Scientist: The surface in question is a mostly helical stretch of an IDEAL domain-containing protein from Bacillaceae, and a nanobody covers it.

The target is: MKNEKSYTELMKARKMSKKVSVEAFMMNVYVQMIIDESLFHYHKNLLQEKIDSALDANDPSLFHLLSARYKKFLNDWGVAA

The starting nanobody is: EVQLVESGGGLVQAGGSLRLSCAASGFTARIYAMTWYRQAPGKEREWVAAIDIRGNTHYADSVKGRFTISRDNSKNTVYLQMNSLKPEDTAVYYCNVLTYSSGGEPRDYWGQGTQVTVSS

Co-folded model of the target and the binder:
């Protein structure tokens, strides 16, 4: 009996695919929120460290440039300053 | 002030088509998903179709191949093209917007609903 097991496995995978696909779609939405949260904090901290370094080095031109980038960064992510 | 304005509902004969719109305005948080739900009298609200921030879509089995969700990013508007309508598609259709902003919590917003009636 060639492919009988293959047919059964195909129908089982189709069932699992439909159920997983509904839950997986919403899981991916929430996972994307988590990833974006992590990326936001990473870039925020990196910009804050660069701003702190510009202050420590007494470099007003770099400080103003980085501060402008920080404000734009917050706006791009929809976060109130 | 956030607003969800649903439109496009109405009465249509079986086999016909309707296009629903949900226009979202006033959102400062990022919109991660826009979802259509429907609720027929005496039944629980049913998930119908969704589109996420990346443009991925998913459909309930009962509407697959007949309904198409799409989004106009420039307007924050989502559309539900409903073809080959059946009497069992009769329901109030609700738009849901899922938002998230860093440092906050995910939030759901619901429209008031638009009636779709499929006669035959």
């Amino acid at each position: 009996m060639k492919n009988e097991k293959s047919y059964t496995e195909l129908m089982k995978a189709r069932k699992m695919s439909k159920k997983v696909s509904v839950e997986a779609f919403m899981m991916n939405v929430y996972v994307q929120m988590i990833i974006d949260e992590s990326l936001f904090h990473y870039h925020k901290n990196l910009l804050q460290e660069k701003i702190d370094s510009a202050l420590d080095a007494n470099d007003p031109s770099l400080f103003h440039l980085l501060s402008a980038r920080y404000k734009k960064f917050l706006n791009d992510w929809g976060v109130a300053a | 002030e956030v607003q969800l304005v649903e439109s496009g509902g109405g009465l249509v004969q079986a086999g016909g088509s309707l296009r629903l719109s949900c226009a979202a305005s006033g959102f400062t948080a990022r919109i991660y998903a826009m979802t259509w739900y429907r609720q027929a009298p005496g039944k629980e609200r049913e998930w119908v179709a969704a589109i996420d921030i990346r443009g991925n879509t998913h459909y309930a089995d009962s509407v697959k191949g007949r309904f198409t969700i799409s989004r106009d990013n420039s307007k924050n508007t989502v559309y539900l093209q409903m073809n080959s309508l059946k009497p069992e598609d009769t329901a109030v259709y609700y738009c849901n917007v899922l938002t998230y902003s860093s440092g906050g919590e995910p939030r759901d917003y619901w429209g008031q609903g638009t009636q779709v009636t499929v006669s035959s």

Numbering runs sequentially along each chain, without an antibody scheme. What does the binder lie against?

Colleague: Its CDR2 meets target F25, while CDR1 and CDR3 reach M33 and the acidic D36 and E37. Nothing here is measured: structures and outcomes alike come from a prediction model. Each round edits the binder and is compared with the template, the best design so far.

Scientist: The first round is T28I+Y32L, in CDR1. T28 grazes target G78, while Y32 lies against Q32, M33 and D36 and hydrogen-bonds to D36. How does the interaction change?

Colleague: It is predicted to weaken. I28 has no steady contact, and L32 keeps only target M33. Losing the tyrosine's hydrogen bond is a plausible cause, though the two edits aren't separated. Both are dropped.

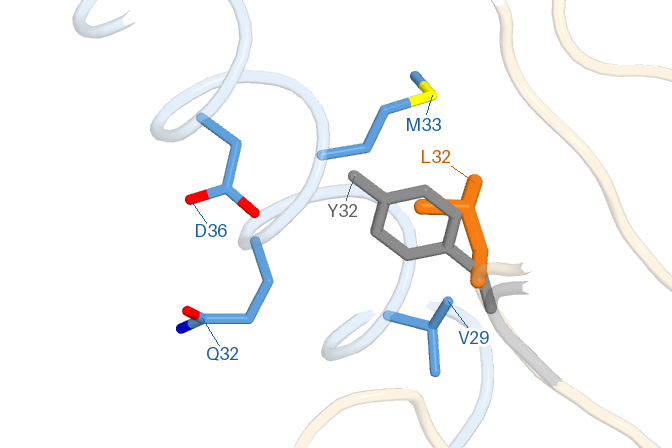
Y32L beside target V29, Q32, M33 and D36, with the old side chain gray, the new one orange and target residues blue. Only one of the repeated predictions is pictured each time, with dashes for its possible hydrogen bonds; the discussion ignores those that don't recur across predictions.

Scientist: In CDR2, H58 rests on target S21, V22 and F25. In CDR3, Y100 rests on M33 and E37, hydrogen-bonding to E37. Does H58L+Y100L hold the target more firmly?

Colleague: Less firmly, by prediction, so the template stands. L58 adds target V20, but L100 retains only M33, and binder S102 also loses its bond to E37. I suspect the missing bonds, though either edit could contribute.

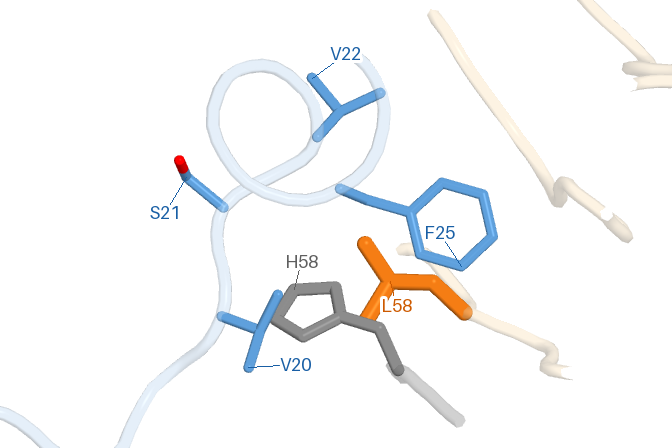
H58L with target V20, S21, V22 and F25.

Scientist: P106 in CDR3 sits against target Y30 and M33. Is P106F likely to strengthen binding?

Colleague: No, the model has it weakening. Phenylalanine keeps both partners and binder D61 gains target K18, but the S102 bond to E37 disappears. Proline's rigidity may help shape the loop, so it stays.

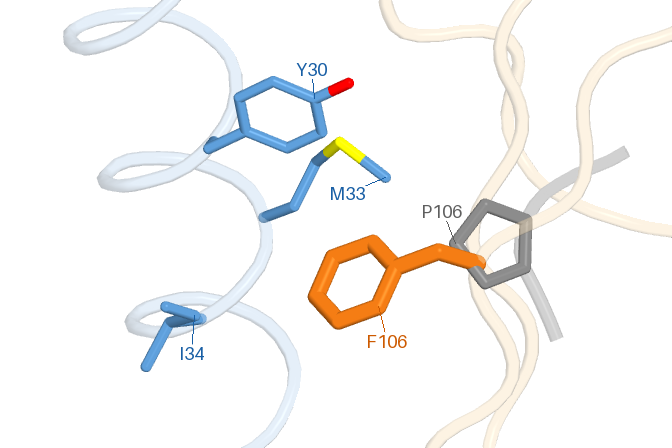
P106F with target Y30, M33 and I34.

Scientist: Give me a call on H58V, replacing that histidine on target S21, V22 and F25: keep, cut or indifferent?

Colleague: Indifferent; predicted binding is flat, and the template is unchanged. Valine touches only target F25, suggesting the other two contacts add little.

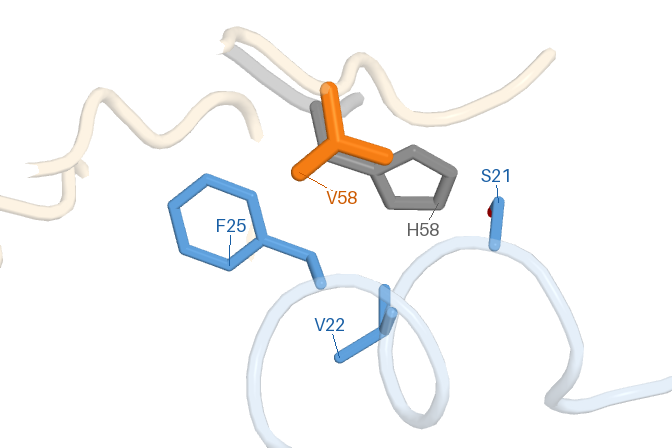
H58V with target S21, V22 and F25.

Scientist: I53 in CDR2 just brushes target Q32. How does I53S compare with the template?

Colleague: It probably matches it and isn't adopted. Serine has no steady contact, and binder G103 gains a backbone hydrogen bond to target E37. Position 53 looks peripheral.

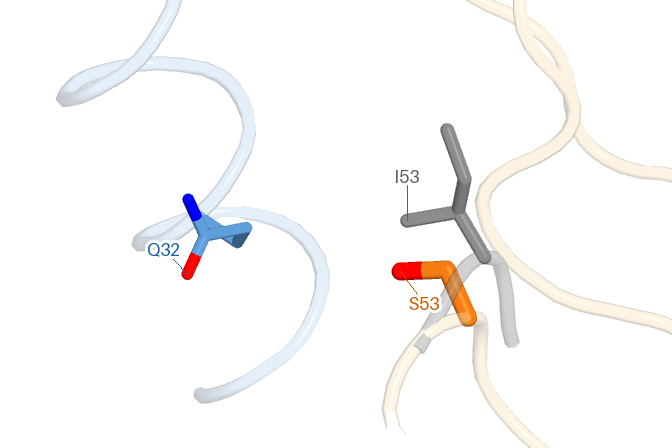
I53S near target Q32.

Scientist: S102 in CDR3 hydrogen-bonds to target E37 and touches F40. What does S102M do to affinity?

Colleague: It raises predicted affinity, and this becomes the template. Methionine lies across target D36, E37, F40, W77 and V79, while the G103 backbone bonds to E37. A long, flexible, nonpolar side chain probably fills this partly aromatic patch better than serine.

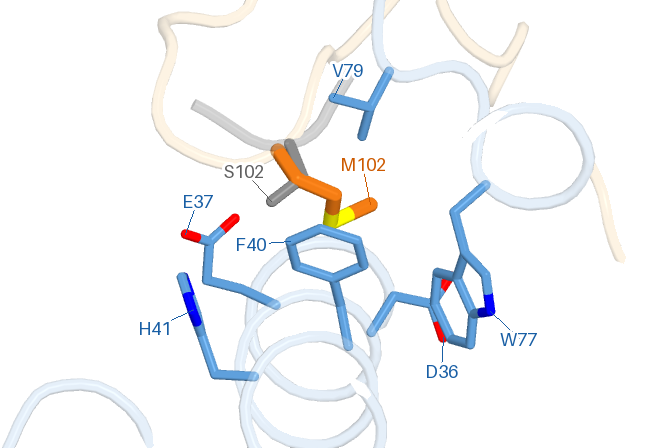
S102M with target D36, E37, F40, H41, W77 and V79.

Scientist: T57 in CDR2 skims target F25, and S101 in CDR3 now only skims G78. How does T57I+S101T alter the interaction?

Colleague: It leaves the modelled interaction about the same, so neither is kept. Both new side chains remain marginal, although binder framework residue W47 now meets target F25.

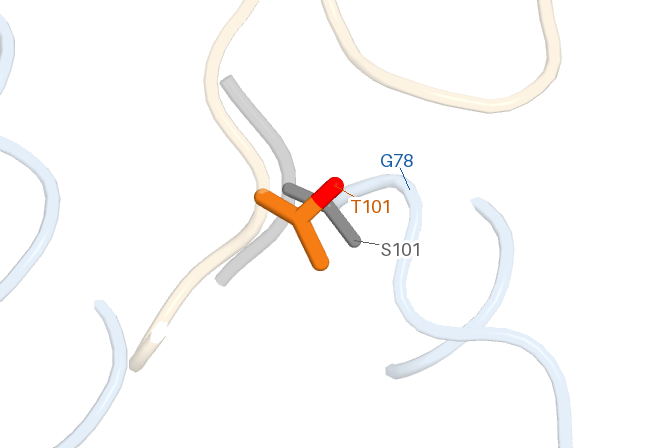
S101T near target G78, with the old binder laid onto the new pose.

Scientist: Does S101T alone, at that faint contact with target G78, give a firmer hold?

Colleague: No, just as firm in the prediction. Threonine still only grazes target G78, so its extra methyl seems to find nothing to cover. Serine stays.

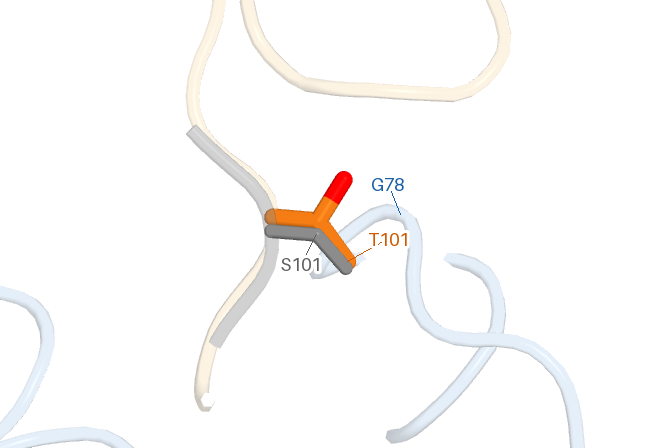
S101T near target G78.

Scientist: T57 brushes target F25, and H58 now covers V20, S21, V22 and F25, bonding to the V20 backbone. Is T57I+H58V likely to strengthen binding?

Colleague: No, probably neutral, and we keep the template. I57 stays marginal and V58 keeps only target F25. Even that backbone bond appears dispensable.

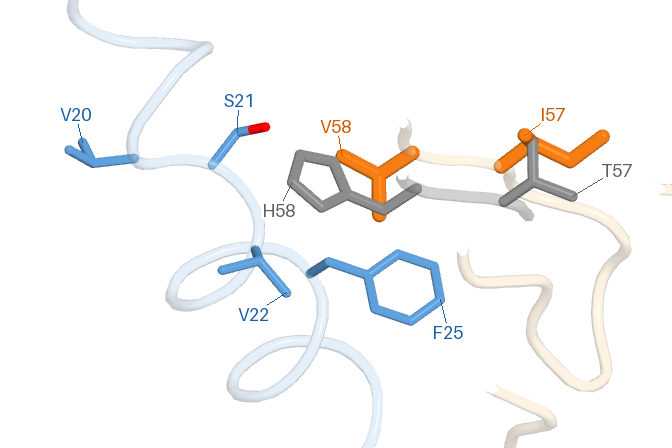
H58V and T57I with target V20, S21, V22 and F25.

Scientist: T99 in CDR3 makes slight contact with target M33. Keep or cut T99M?

Colleague: Indifferent; computed binding is flat, so threonine remains. The methionine finds no steady partner, and added nonpolar bulk presumably helps only where it reaches the target.

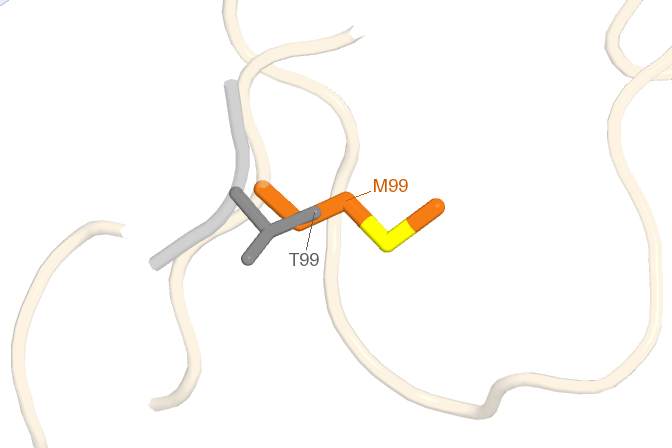
T99M, with no target residue close enough to be drawn.

Scientist: How does T57I fare alone, at the edge of target F25?

Colleague: It probably equals the template, which stays. Isoleucine hardly touches target F25, and binder W47 again settles against that ring without evident benefit.

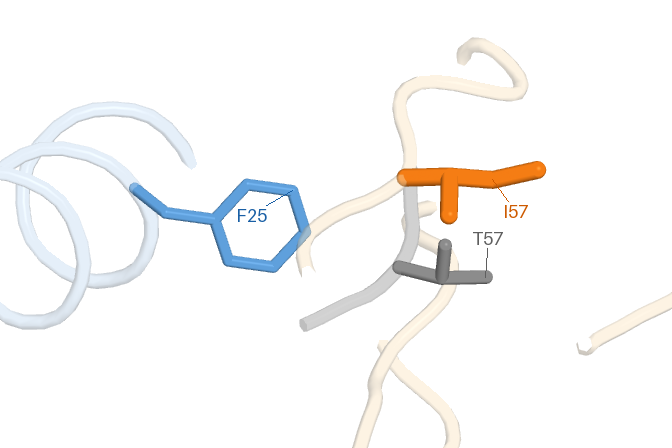
T57I near target F25.

Scientist: A33 in CDR1 touches target V29. What does A33L do to affinity?

Colleague: It leaves predicted affinity alone and isn't carried forward. Leucine reaches target F25 and M26 as well as V29. There seems to be room, but the contacts don't explain why filling it brings nothing.

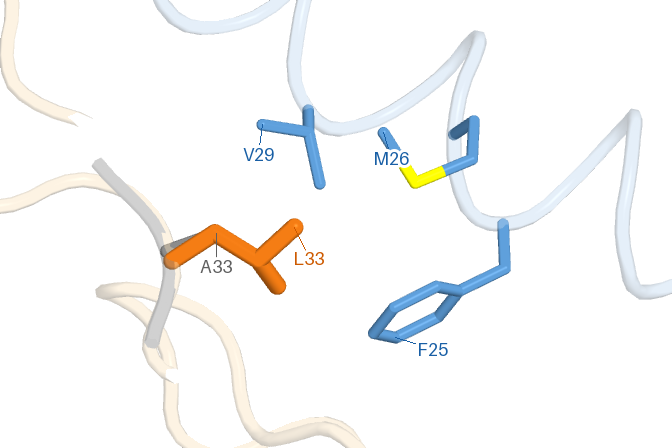
A33L with target F25, M26 and V29.

Scientist: R54 in CDR2 leans on target Q32. How does R54W change the interaction?

Colleague: The predicted interaction is diminished, so arginine stays. Tryptophan still touches target Q32, and binder D52 gains a bond to it, but binder L98 loses target Y30. A flexible, positive side chain may better suit this polar spot near target D36.

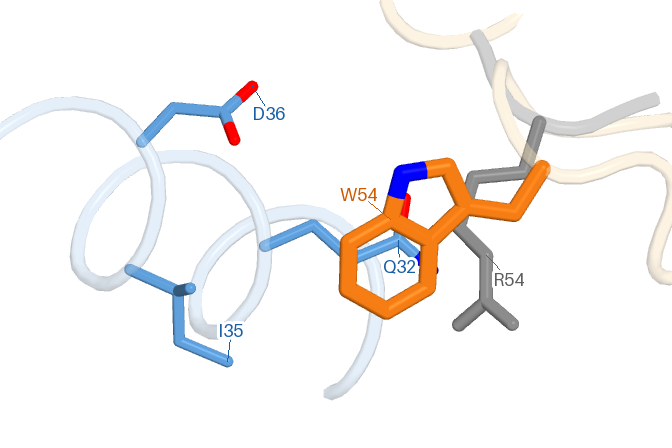
R54W with target Q32, I35 and D36.

Scientist: A50 in CDR2 sits against target F25. Is the target held more firmly with A50W?

Colleague: No, less firmly in the model, and we drop it. Tryptophan touches target V22, F25 and M26, but binder A33, H58 and L98 lose V29, V22 and Y30, respectively. The large ring probably props the surfaces apart.

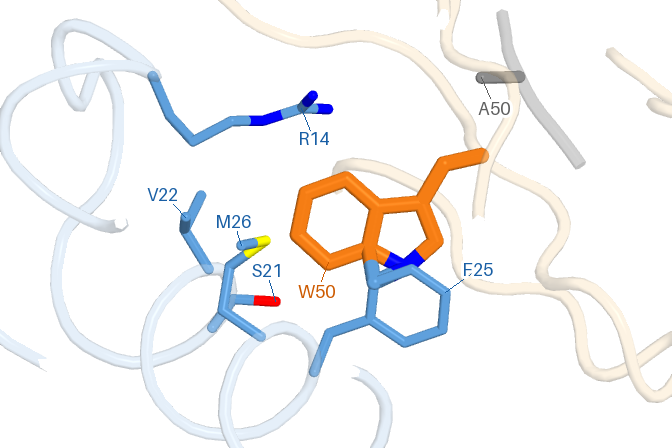
A50W with target R14, S21, V22, F25 and M26.

Scientist: T57 grazes target F25, and the backbone of G103 in CDR3 bonds to E37. Is T57I+G103S likely to strengthen binding?

Colleague: Yes, likely, and both edits enter the template. I57 stays marginal, and S103 only brushes target E37. Elsewhere, binder W47 meets F25, R54 hydrogen-bonds to Q32, and the M102 backbone bonds to H41. Since T57I alone is neutral, G103S probably matters, perhaps by reshaping the loop, though it may need its partner.

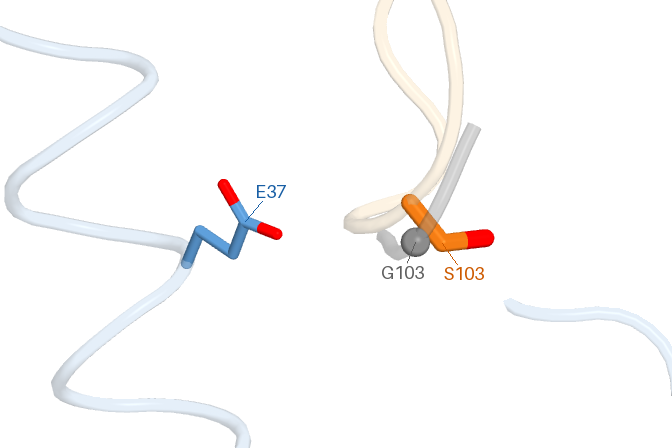
G103S near target E37.

Scientist: Y100 still rests on target M33 and E37, with its hydrogen bond to E37. What's your call on Y100L alone?

Colleague: Cut; predicted binding worsens sharply. Leucine touches target M33, D36 and E37 but cannot make that bond. Binder W47 gains M26, while M102 loses D36 and E37 and R54 loses its packing against Q32. The tyrosine's ring and hydroxyl probably anchor the loop.

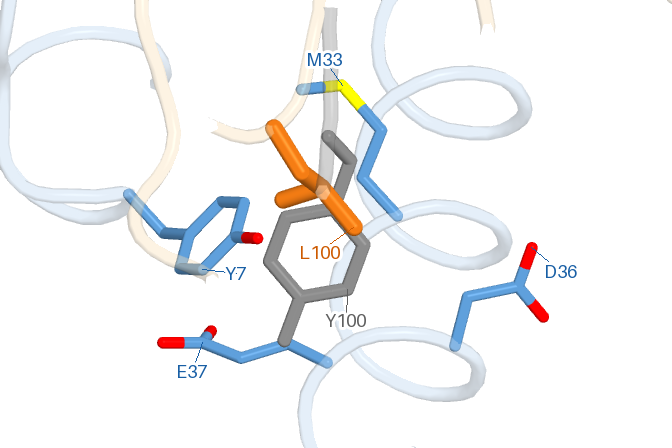
Y100L with target Y7, M33, D36 and E37, with the old binder laid onto the new pose.

Scientist: D52 in CDR2 lies against target F25. How does D52I compare with the template?

Colleague: It probably falls far short and is dropped. Isoleucine makes no steady contact, and the pose shifts. Binder R30 trades its salt bridge with target D36 for one with E37, moving from W77 to F40 and V79, and binder A33 loses V29. Aspartate may support the shape of CDR2 in a way a branched, nonpolar residue cannot.

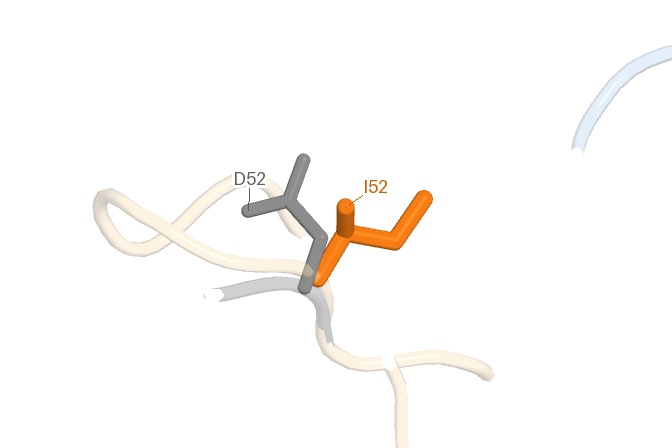
D52I, with the old binder laid onto the new pose and no target residue close enough to be drawn.

Scientist: Which design comes out best overall?

Colleague: The one carrying T57I+S102M+G103S. It is predicted to bind far better than the start, with moderate confidence in the modelled interface.

Its sequence is: EVQLVESGGGLVQAGGSLRLSCAASGFTARIYAMTWYRQAPGKEREWVAAIDIRGNIHYADSVKGRFTISRDNSKNTVYLQMNSLKPEDTAVYYCNVLTYSMSGEPRDYWGQGTQVTVSS

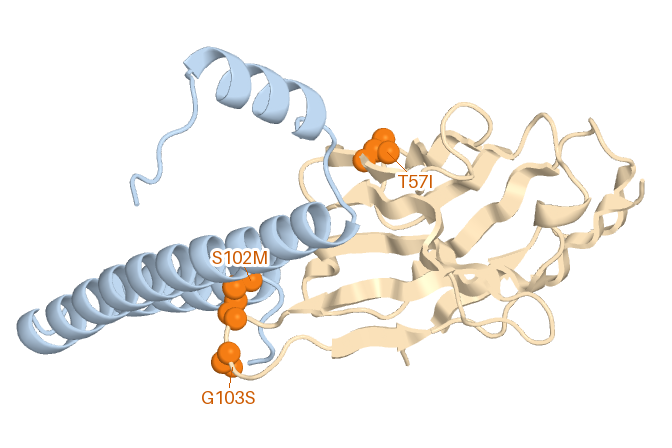
The final complex, with the target pale blue, the binder pale orange and side chains that differ from the start as orange spheres.

Scientist: So what does this target want from a binder?

Colleague: The predictions favor polar partners for its acidic pair: binder R30 and Y32 at target D36, and Y100 at E37. They favor a long nonpolar side chain at binder 102, against target F40, W77 and V79, and serine at 103, at least alongside I57. Binder L98 and P106 cover target Y30 and M33, while small A50 and polar D52 sit at F25, and R54 meets Q32.

Binder positions 33, 53, 57, 58, 99 and 101 tolerate the edits tried, with no predicted gain on their own. Avoid bulky aromatics at 50, 54 and 106, and above all leucine at 100 or isoleucine at 52.